# Side-chain edits in a nanobody modelled against a WYL domain-containing protein

The starting design was a 120-residue nanobody (VHH), modelled against a WYL domain-containing protein from Paenibacillus. Every structure and binding outcome here is a computer prediction, not a measurement. Residues are numbered sequentially along each chain, without an antibody numbering scheme.

Target: MDFKKYVGRYAQIIYQDAKNQISQRRVFVYSLDGAHVRIFCLKAGAYRILKREQILAIVPEPARRHAI

Starting nanobody: QVQLQESGGGLVQAGGSLRLSCAASGRTSSLDSMAWFRQTPGKEREFVAAITLDDGIALYADSVKGRLTISRGNAKNTVSLQMNVLKPDDTAVYYCAAPQDSYGQRFDYWGQGTQVTVSS

The predicted pose of the binder on its target:
């Protein structure tokens, strides 16, 4: 899974937390740091630091800028 | 409360195809995605695919990319899983899932599952 192409982009992810709960989230990916992905979680309104292994799937989110 | 009903499971030979369906009913007004998971005996439940209902954006586990396709069905709040080039390792109970919570779109609603058996 290549996260470099998502930096500076909106995405949807499937994420497994430390309690093995699985969620689908809309995020903005703003940087990578070794084994971590730094995101802003749109629904939560919060910055998160995720481990790459906890991201089970990722896909680009189209055209968020058109909503403005 | 959302109820999920899977259908389309069965026995198929390796290399074959199968199409699963899931319909959501009940309080579906806030429902924005649906997903497929699968489980084999003695193993943890595995994510397969998810799709957003409003715009059809699909996500896949790496293990199923190129073989399995999730899509929205013709009926409202319905999804399907097209399964091609099936392998014996795809044998599992397939569960439809949907998010319940307002905290992170966690998949808390589950169907009863449909058995898919792939014979060699």
């Amino acid at each position: 899974m290549d996260f470099k192409k998502y930096v500076g982009r909106y995405a949807q992810i499937i994420y497994q937390d430390a309690k093995n709960q699985i969620s689908q989230r809309r995020v903005f990916v703003y940087s990578l740091d070794g084994a971590h992905v730094r995101i802003f979680c749109l629904k939560a309104g919060a910055y998160r630091i995720l481990k790459r292994e906890q991201i089970l799937a990722i896909v680009p989110e189209p055209a968020r800028r058109h909503a403005i | 409360q959302v109820q999920l009903q899977e259908s389309g499971g069965g026995l198929v030979q390796a290399g074959g195809s199968l199409r699963l369906s899931c319909a959501a009913s009940g309080r579906t007004s806030s429902l924005d995605s649906m997903a497929w998971f699968r489980q084999t005996p003695g193993k943890e439940r595995e994510f397969v695919a998810a799709i957003t209902l409003d715009d059809g954006i699909a996500l896949y586990a790496d293990s199923v990319k190129g073989r399995l396709t999730i899509s929205r069905g013709n009926a409202k709040n319905t999804v399907s899983l097209q399964m091609n080039v099936l392998k014996p390792d795809d044998t599992a109970v397939y569960y439809c899932a949907a998010p319940q919570d307002s905290y992170g779109q966690r998949f808390d609603y589950w169907g009863q599952g449909t058995q898919v058996t792939v014979s060699s």

The nanobody's CDR3 lay along a target strand: F107 and Q105 formed backbone hydrogen bonds with target I22 and Q24, respectively, and R106 rested against target Q21. In CDR2, L59 covered target Q12–I14 and A57–V59. S33 of CDR1 hydrogen-bonded to target Q24, while framework residues F37 and F47 met target I22 and I14. All edits were to the nanobody, each variant being built from and compared with the current lead.

## CDR2 and the CDR3 strand pairing

The first variant combined A50I and D55W. A50 had grazed target I14 and Q24, and D55 had no stable partner. With these edits, predicted binding was far weaker, and no reliable pose emerged. Isoleucine may have crowded a space suited to alanine, although tryptophan could also have been responsible.

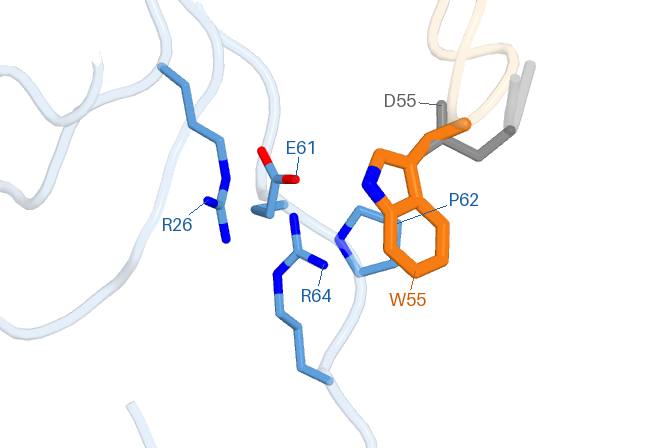
D55W near target R26, E61, P62 and R64, with the old side chain gray, the new one orange and target residues blue. Throughout, dashed lines are the polar contacts of just the one model drawn; the text goes by what most predictions agree on, which may be fewer bonds.

A58T and Q105G altered a light contact with target V59 and the residue bonded to the backbone of target Q24. The direction of predicted binding was upward, and this variant became the current lead. Both contacts persisted, as backbone pairing needs no side chain. Nanobody E44 gained a hydrogen bond to target N20, and D101 a salt bridge to target K43, perhaps through a small adjustment of the pose.

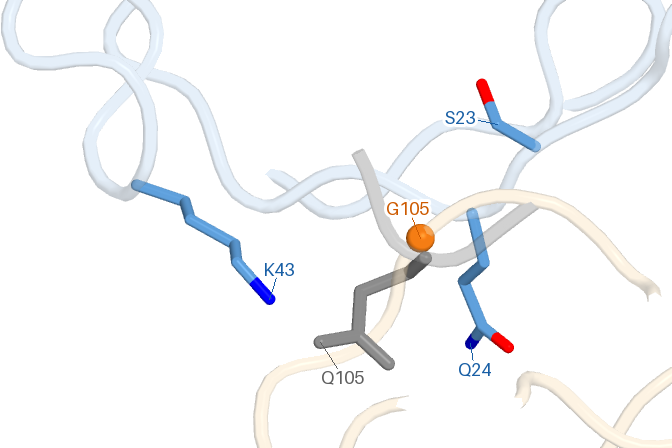
Q105G beside target S23, Q24 and K43.

Next came T52D, D55T, R106T and F107N. T52 had brushed target Q12 and Q24, D55 was unengaged, R106 met target Q21, and F107 lay against target I14 and I22–Q24. Together, the edits pushed predicted binding sharply downward, leaving no dependable pose. Replacing the phenyl ring with a small polar group was one plausible cause.

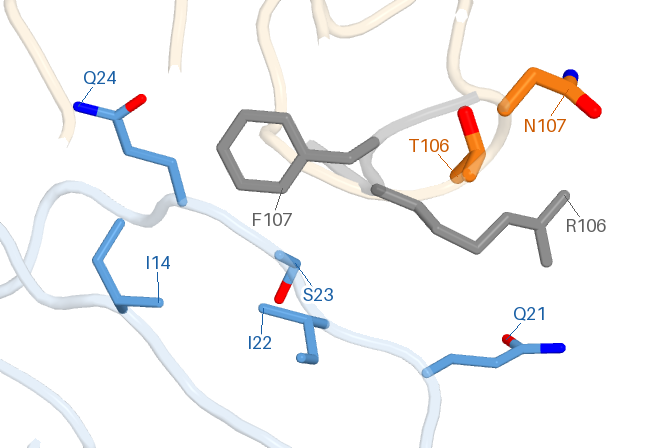
F107N and R106T overlaid on the lead's pose, with target I14 and Q21–Q24.

S33K, T52D, D101T and G105K involved three residues touching target Q24, plus the salt bridge from D101 to target K43. The combination badly hurt predicted binding, and the model could not place the nanobody with confidence. Removing an acid and adding lysines near target K43 may have been electrostatically unfavorable.

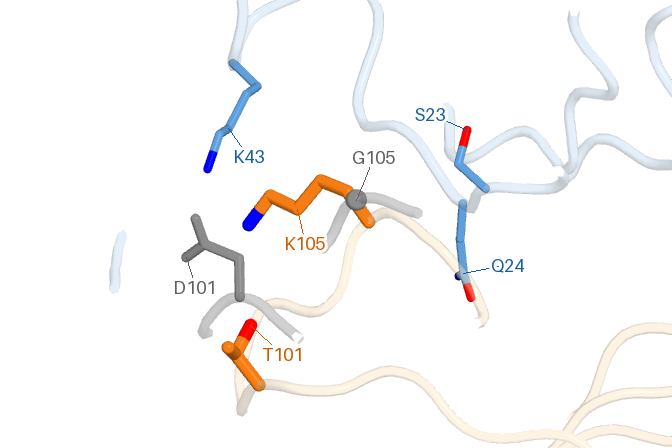
G105K and D101T with target S23, Q24 and K43.

Another variant carried L59Y, P99T, R106G and F107V. These changed both broad hydrophobic contacts, L59 and F107, along with P99 at the edge of target Q24 and R106 against target Q21. In the model, binding appeared severely impaired, with no settled pose. Tyrosine may have been too large for the leucine's site, and valine too small for the phenylalanine's.

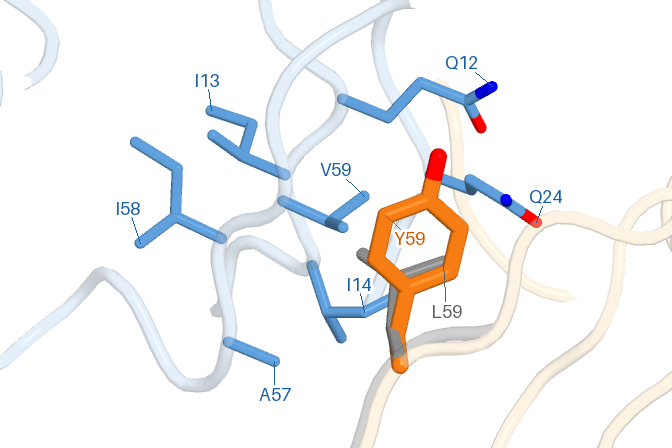
L59Y overlaid on the lead's pose, with target Q12–I14, Q24 and A57–V59.

## The surfaces around target Q24 and K43

T52I and D101E changed a marginal contact with target Q12 and Q24 and lengthened the acid paired with target K43. With both edits, the nanobody was predicted to bind better, and this variant became the current lead. I52 packed against both glutamines, E101 kept the salt bridge, and nanobody D32 gained a hydrogen bond to target Q24. Isoleucine probably covered the glutamines' methylene groups more fully, though its contribution was not isolated.

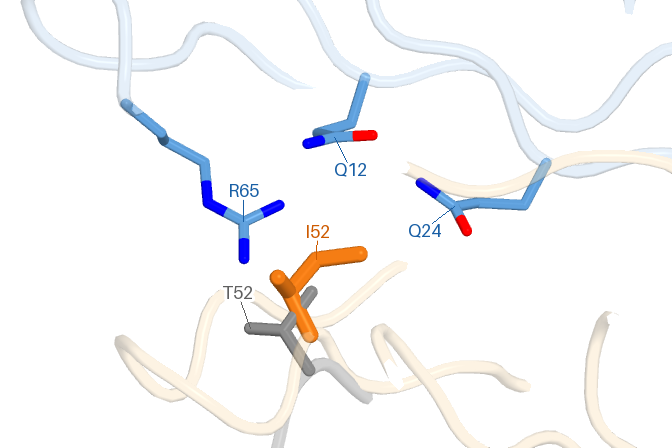
T52I with target Q12, Q24 and R65.

S102F and G104P replaced CDR3 residues that had only skimmed target K43 and Q24, respectively. Predicted binding moved downward. F102 found no lasting partner, while P104 leaned on target K43. Nanobody D32 traded its bond to target Q24 for a salt bridge with K43, and F107 lost target I14. Proline's restricted backbone may have reshaped the loop at a cost the new contacts did not repay.

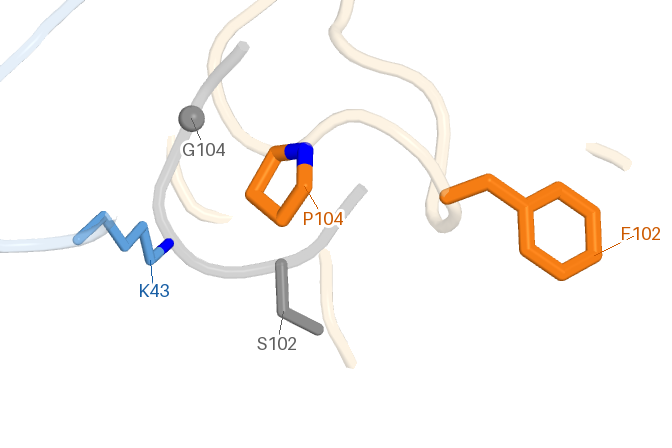
G104P and S102F near target K43, with the previous binder overlaid on the variant's pose.

## The hydrophobic patch and neighboring strand

L59D and R106S replaced the leucine spanning target Q12–I14 and A57–V59 and the arginine against target Q21. The pair drove predicted binding steeply downward, and no credible pose remained. Burying a carboxylate against largely nonpolar residues would be costly, which offered a likely explanation.

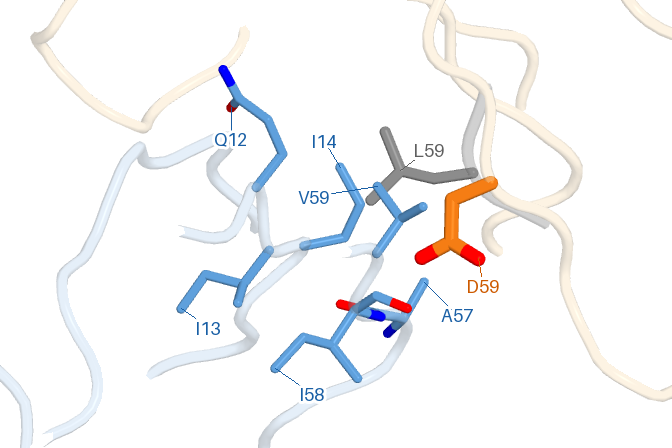
L59D overlaid on the lead's pose, with target Q12–I14 and A57–V59.

A50I was then paired with G105T. A50 lay just within reach of target I14, and G105 bonded to the backbone of target Q24. The change was very harmful to predicted binding and gave no trustworthy pose. This second setback with A50I suggested limited room there, although threonine's branched side chain might also have disturbed the strand pairing.

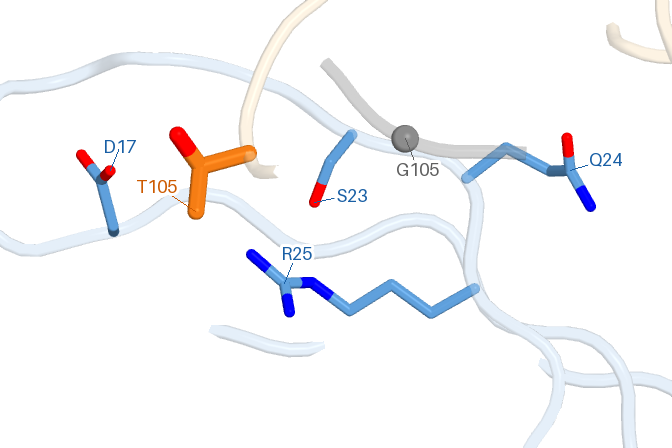
G105T overlaid on the lead's pose, with target D17 and S23–R25.

I57Y and F107W enlarged two side chains: I57 had lightly touched target V59, E61 and P62, and F107 sat on target I14 and I22–Q24. Modelled binding was greatly impaired, with no convincing pose. The larger rings may not have fitted, showing that added bulk need not mean better packing.

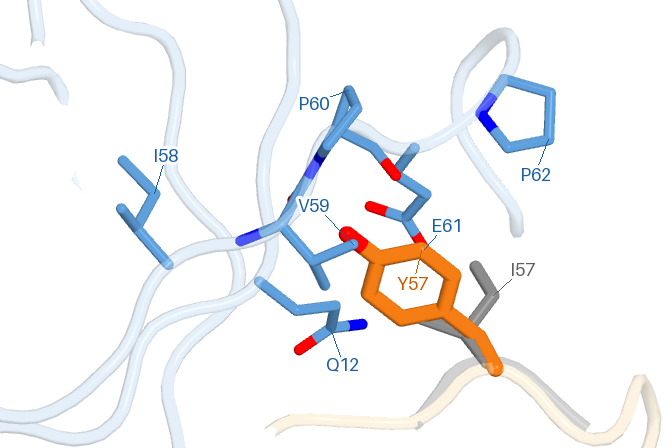
I57Y overlaid on the lead's pose, with target Q12 and I58–P62.

## The CDR2 edge and CDR3 side chains

D55S and P99K were combined with two reversions, E101D and G105Q. D55 had sat near the like-charged target E61, P99 grazed target Q24, E101 paired with target K43, and G105 supplied a backbone bond. With these edits, binding was expected to improve, and the variant became the current lead.

S55 made no stable contact, K99 packed against target Q24, and D101 retained the salt bridge. Q105 kept the backbone bond while also lying against target R25 and K43. Nanobody F47 gained target A57, and D32 lost its bond to target Q24. Reduced repulsion and added packing may both have helped.

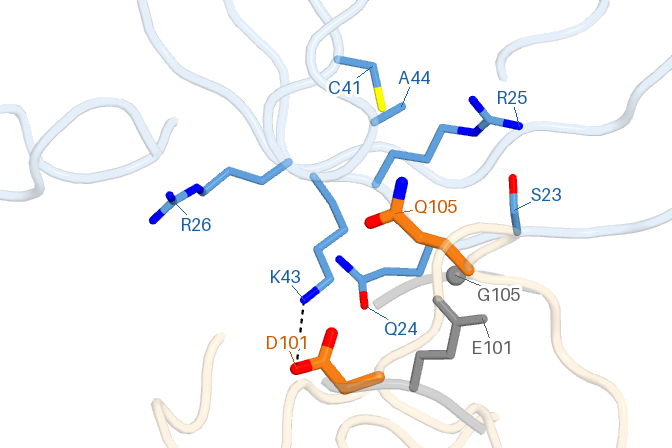
G105Q and E101D with target S23–R26, C41, K43 and A44.

Y103L and F107L replaced an unengaged tyrosine and the ring on target I14 and I22–Q24. Predicted binding fell steeply. The pose shifted, neither leucine held a contact, and L59 lost target I14. The backbone bond to target I22 also disappeared, suggesting that hydrophobicity alone could not substitute for the ring's shape.

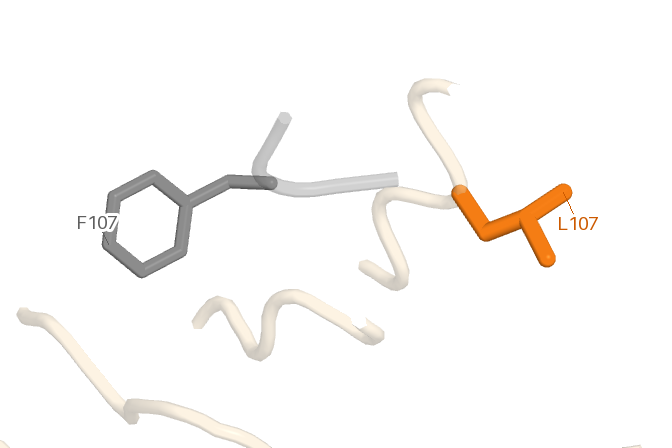
F107L, with the previous binder overlaid on the variant's pose and no target residues drawn.

S55Y and L59N changed a serine without a partner and the leucine on the target's hydrophobic patch. They pushed predicted binding far downward, and the pose became uncertain. Asparagine is close to leucine in size, so its polarity was a likely problem, though the tyrosine could have contributed.

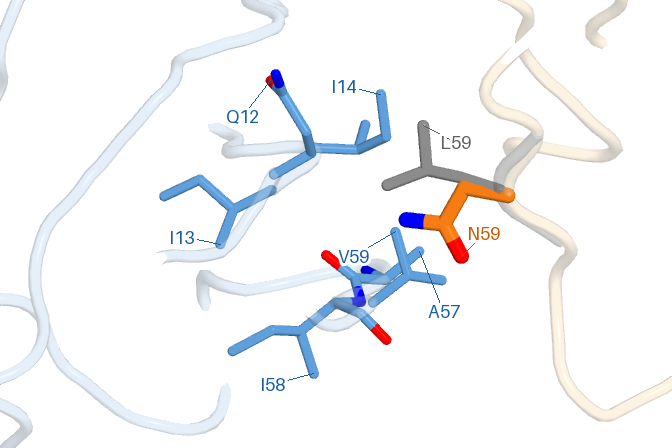
L59N overlaid on the lead's pose, with target Q12–I14 and A57–V59.

S55R and Q105S altered the same free serine and the glutamine against target Q24, R25 and K43. The change hurt predicted binding severely. R55 formed a salt bridge with target E61 and a hydrogen bond to the backbone of target P62, but approached target R64. S105 kept only the backbone bond, and nanobody K99 came near target K43. Repulsion between positive charges may have outweighed the new bonds. Lost packing alone was a weaker explanation, since glycine had been tolerated at position 105.

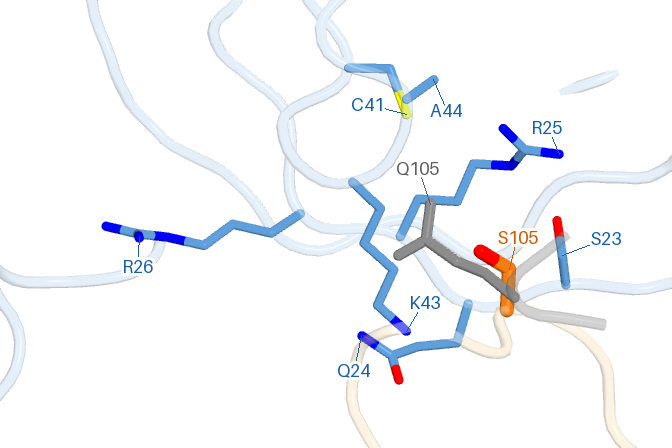
Q105S with target S23–R26, C41, K43 and A44.

S33T, D101P, Y103R and F107Y affected the hydrogen bond to target Q24, the salt bridge to target K43, an unengaged tyrosine and the phenyl ring on the strand. Modelled binding appeared much weaker. T33 merely brushed target Q24, and neither P101 nor R103 engaged the target. Y107 kept its backbone bond and hydrogen-bonded to target Q24, but packed only there. Nanobody I52 lost target Q24, and L59 lost target I13. One new hydrogen bond apparently could not offset these losses.

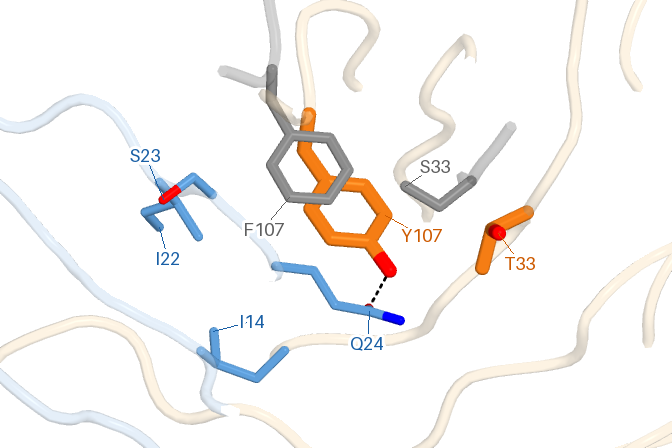
F107Y and S33T with target I14 and I22–Q24.

I52V and L59E shortened the residue on target Q12 and Q24 and placed an acid at the hydrophobic patch. With both made, the nanobody was predicted to bind far worse and had no reliable pose. As with aspartate, burial of charge at position 59 was the likelier cause.

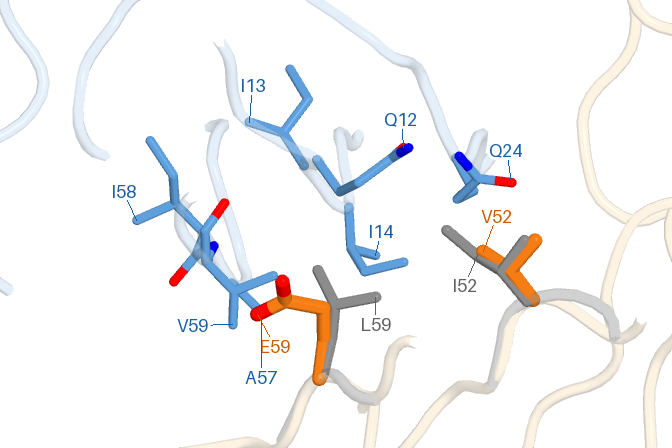
L59E and I52V overlaid on the lead's pose, with target Q12–I14, Q24 and A57–V59.

## The resulting interface

The best design was the lead obtained with D55S, P99K, E101D and G105Q. Its net differences from the start were T52I, D55S, A58T and P99K. It had a confidently modelled interface and far better predicted binding than the starting nanobody.

Final nanobody: QVQLQESGGGLVQAGGSLRLSCAASGRTSSLDSMAWFRQTPGKEREFVAAIILDSGITLYADSVKGRLTISRGNAKNTVSLQMNVLKPDDTAVYYCAAKQDSYGQRFDYWGQGTQVTVSS

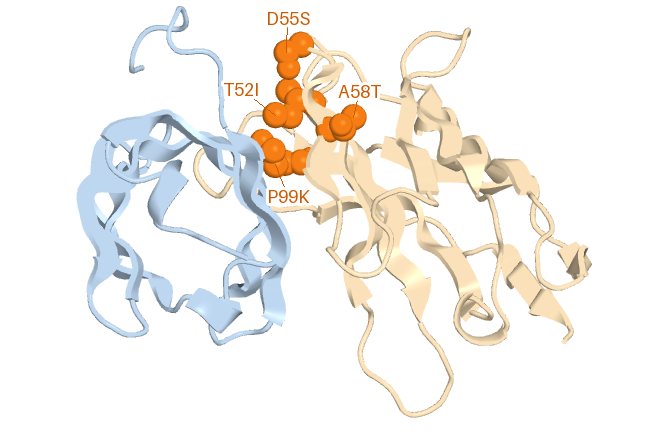
The final complex, with the target pale blue, the nanobody pale orange and side chains differing from the start as orange spheres.

Although no edit was tested alone, the predictions favored two hydrophobic anchors: nanobody L59 across target Q12–I14 and A57–V59, and F107 on target I14 and I22–Q24. Every variant replacing either had much weaker predicted binding. All leads also kept the backbone pairing from positions 105 and 107, R106 against target Q21, and S33 for hydrogen bonding to target Q24.

Around this core, the predictions favored isoleucine at nanobody position 52, aspartate or glutamate at 101 facing target K43, and glutamine or glycine at 105. The best design also had a small neutral residue at 55 and lysine at 99 against target Q24. The predictions argued against polar or charged residues at 59, a differently shaped side chain at 107, extra bulk at 50, and bulky or positive residues at 55.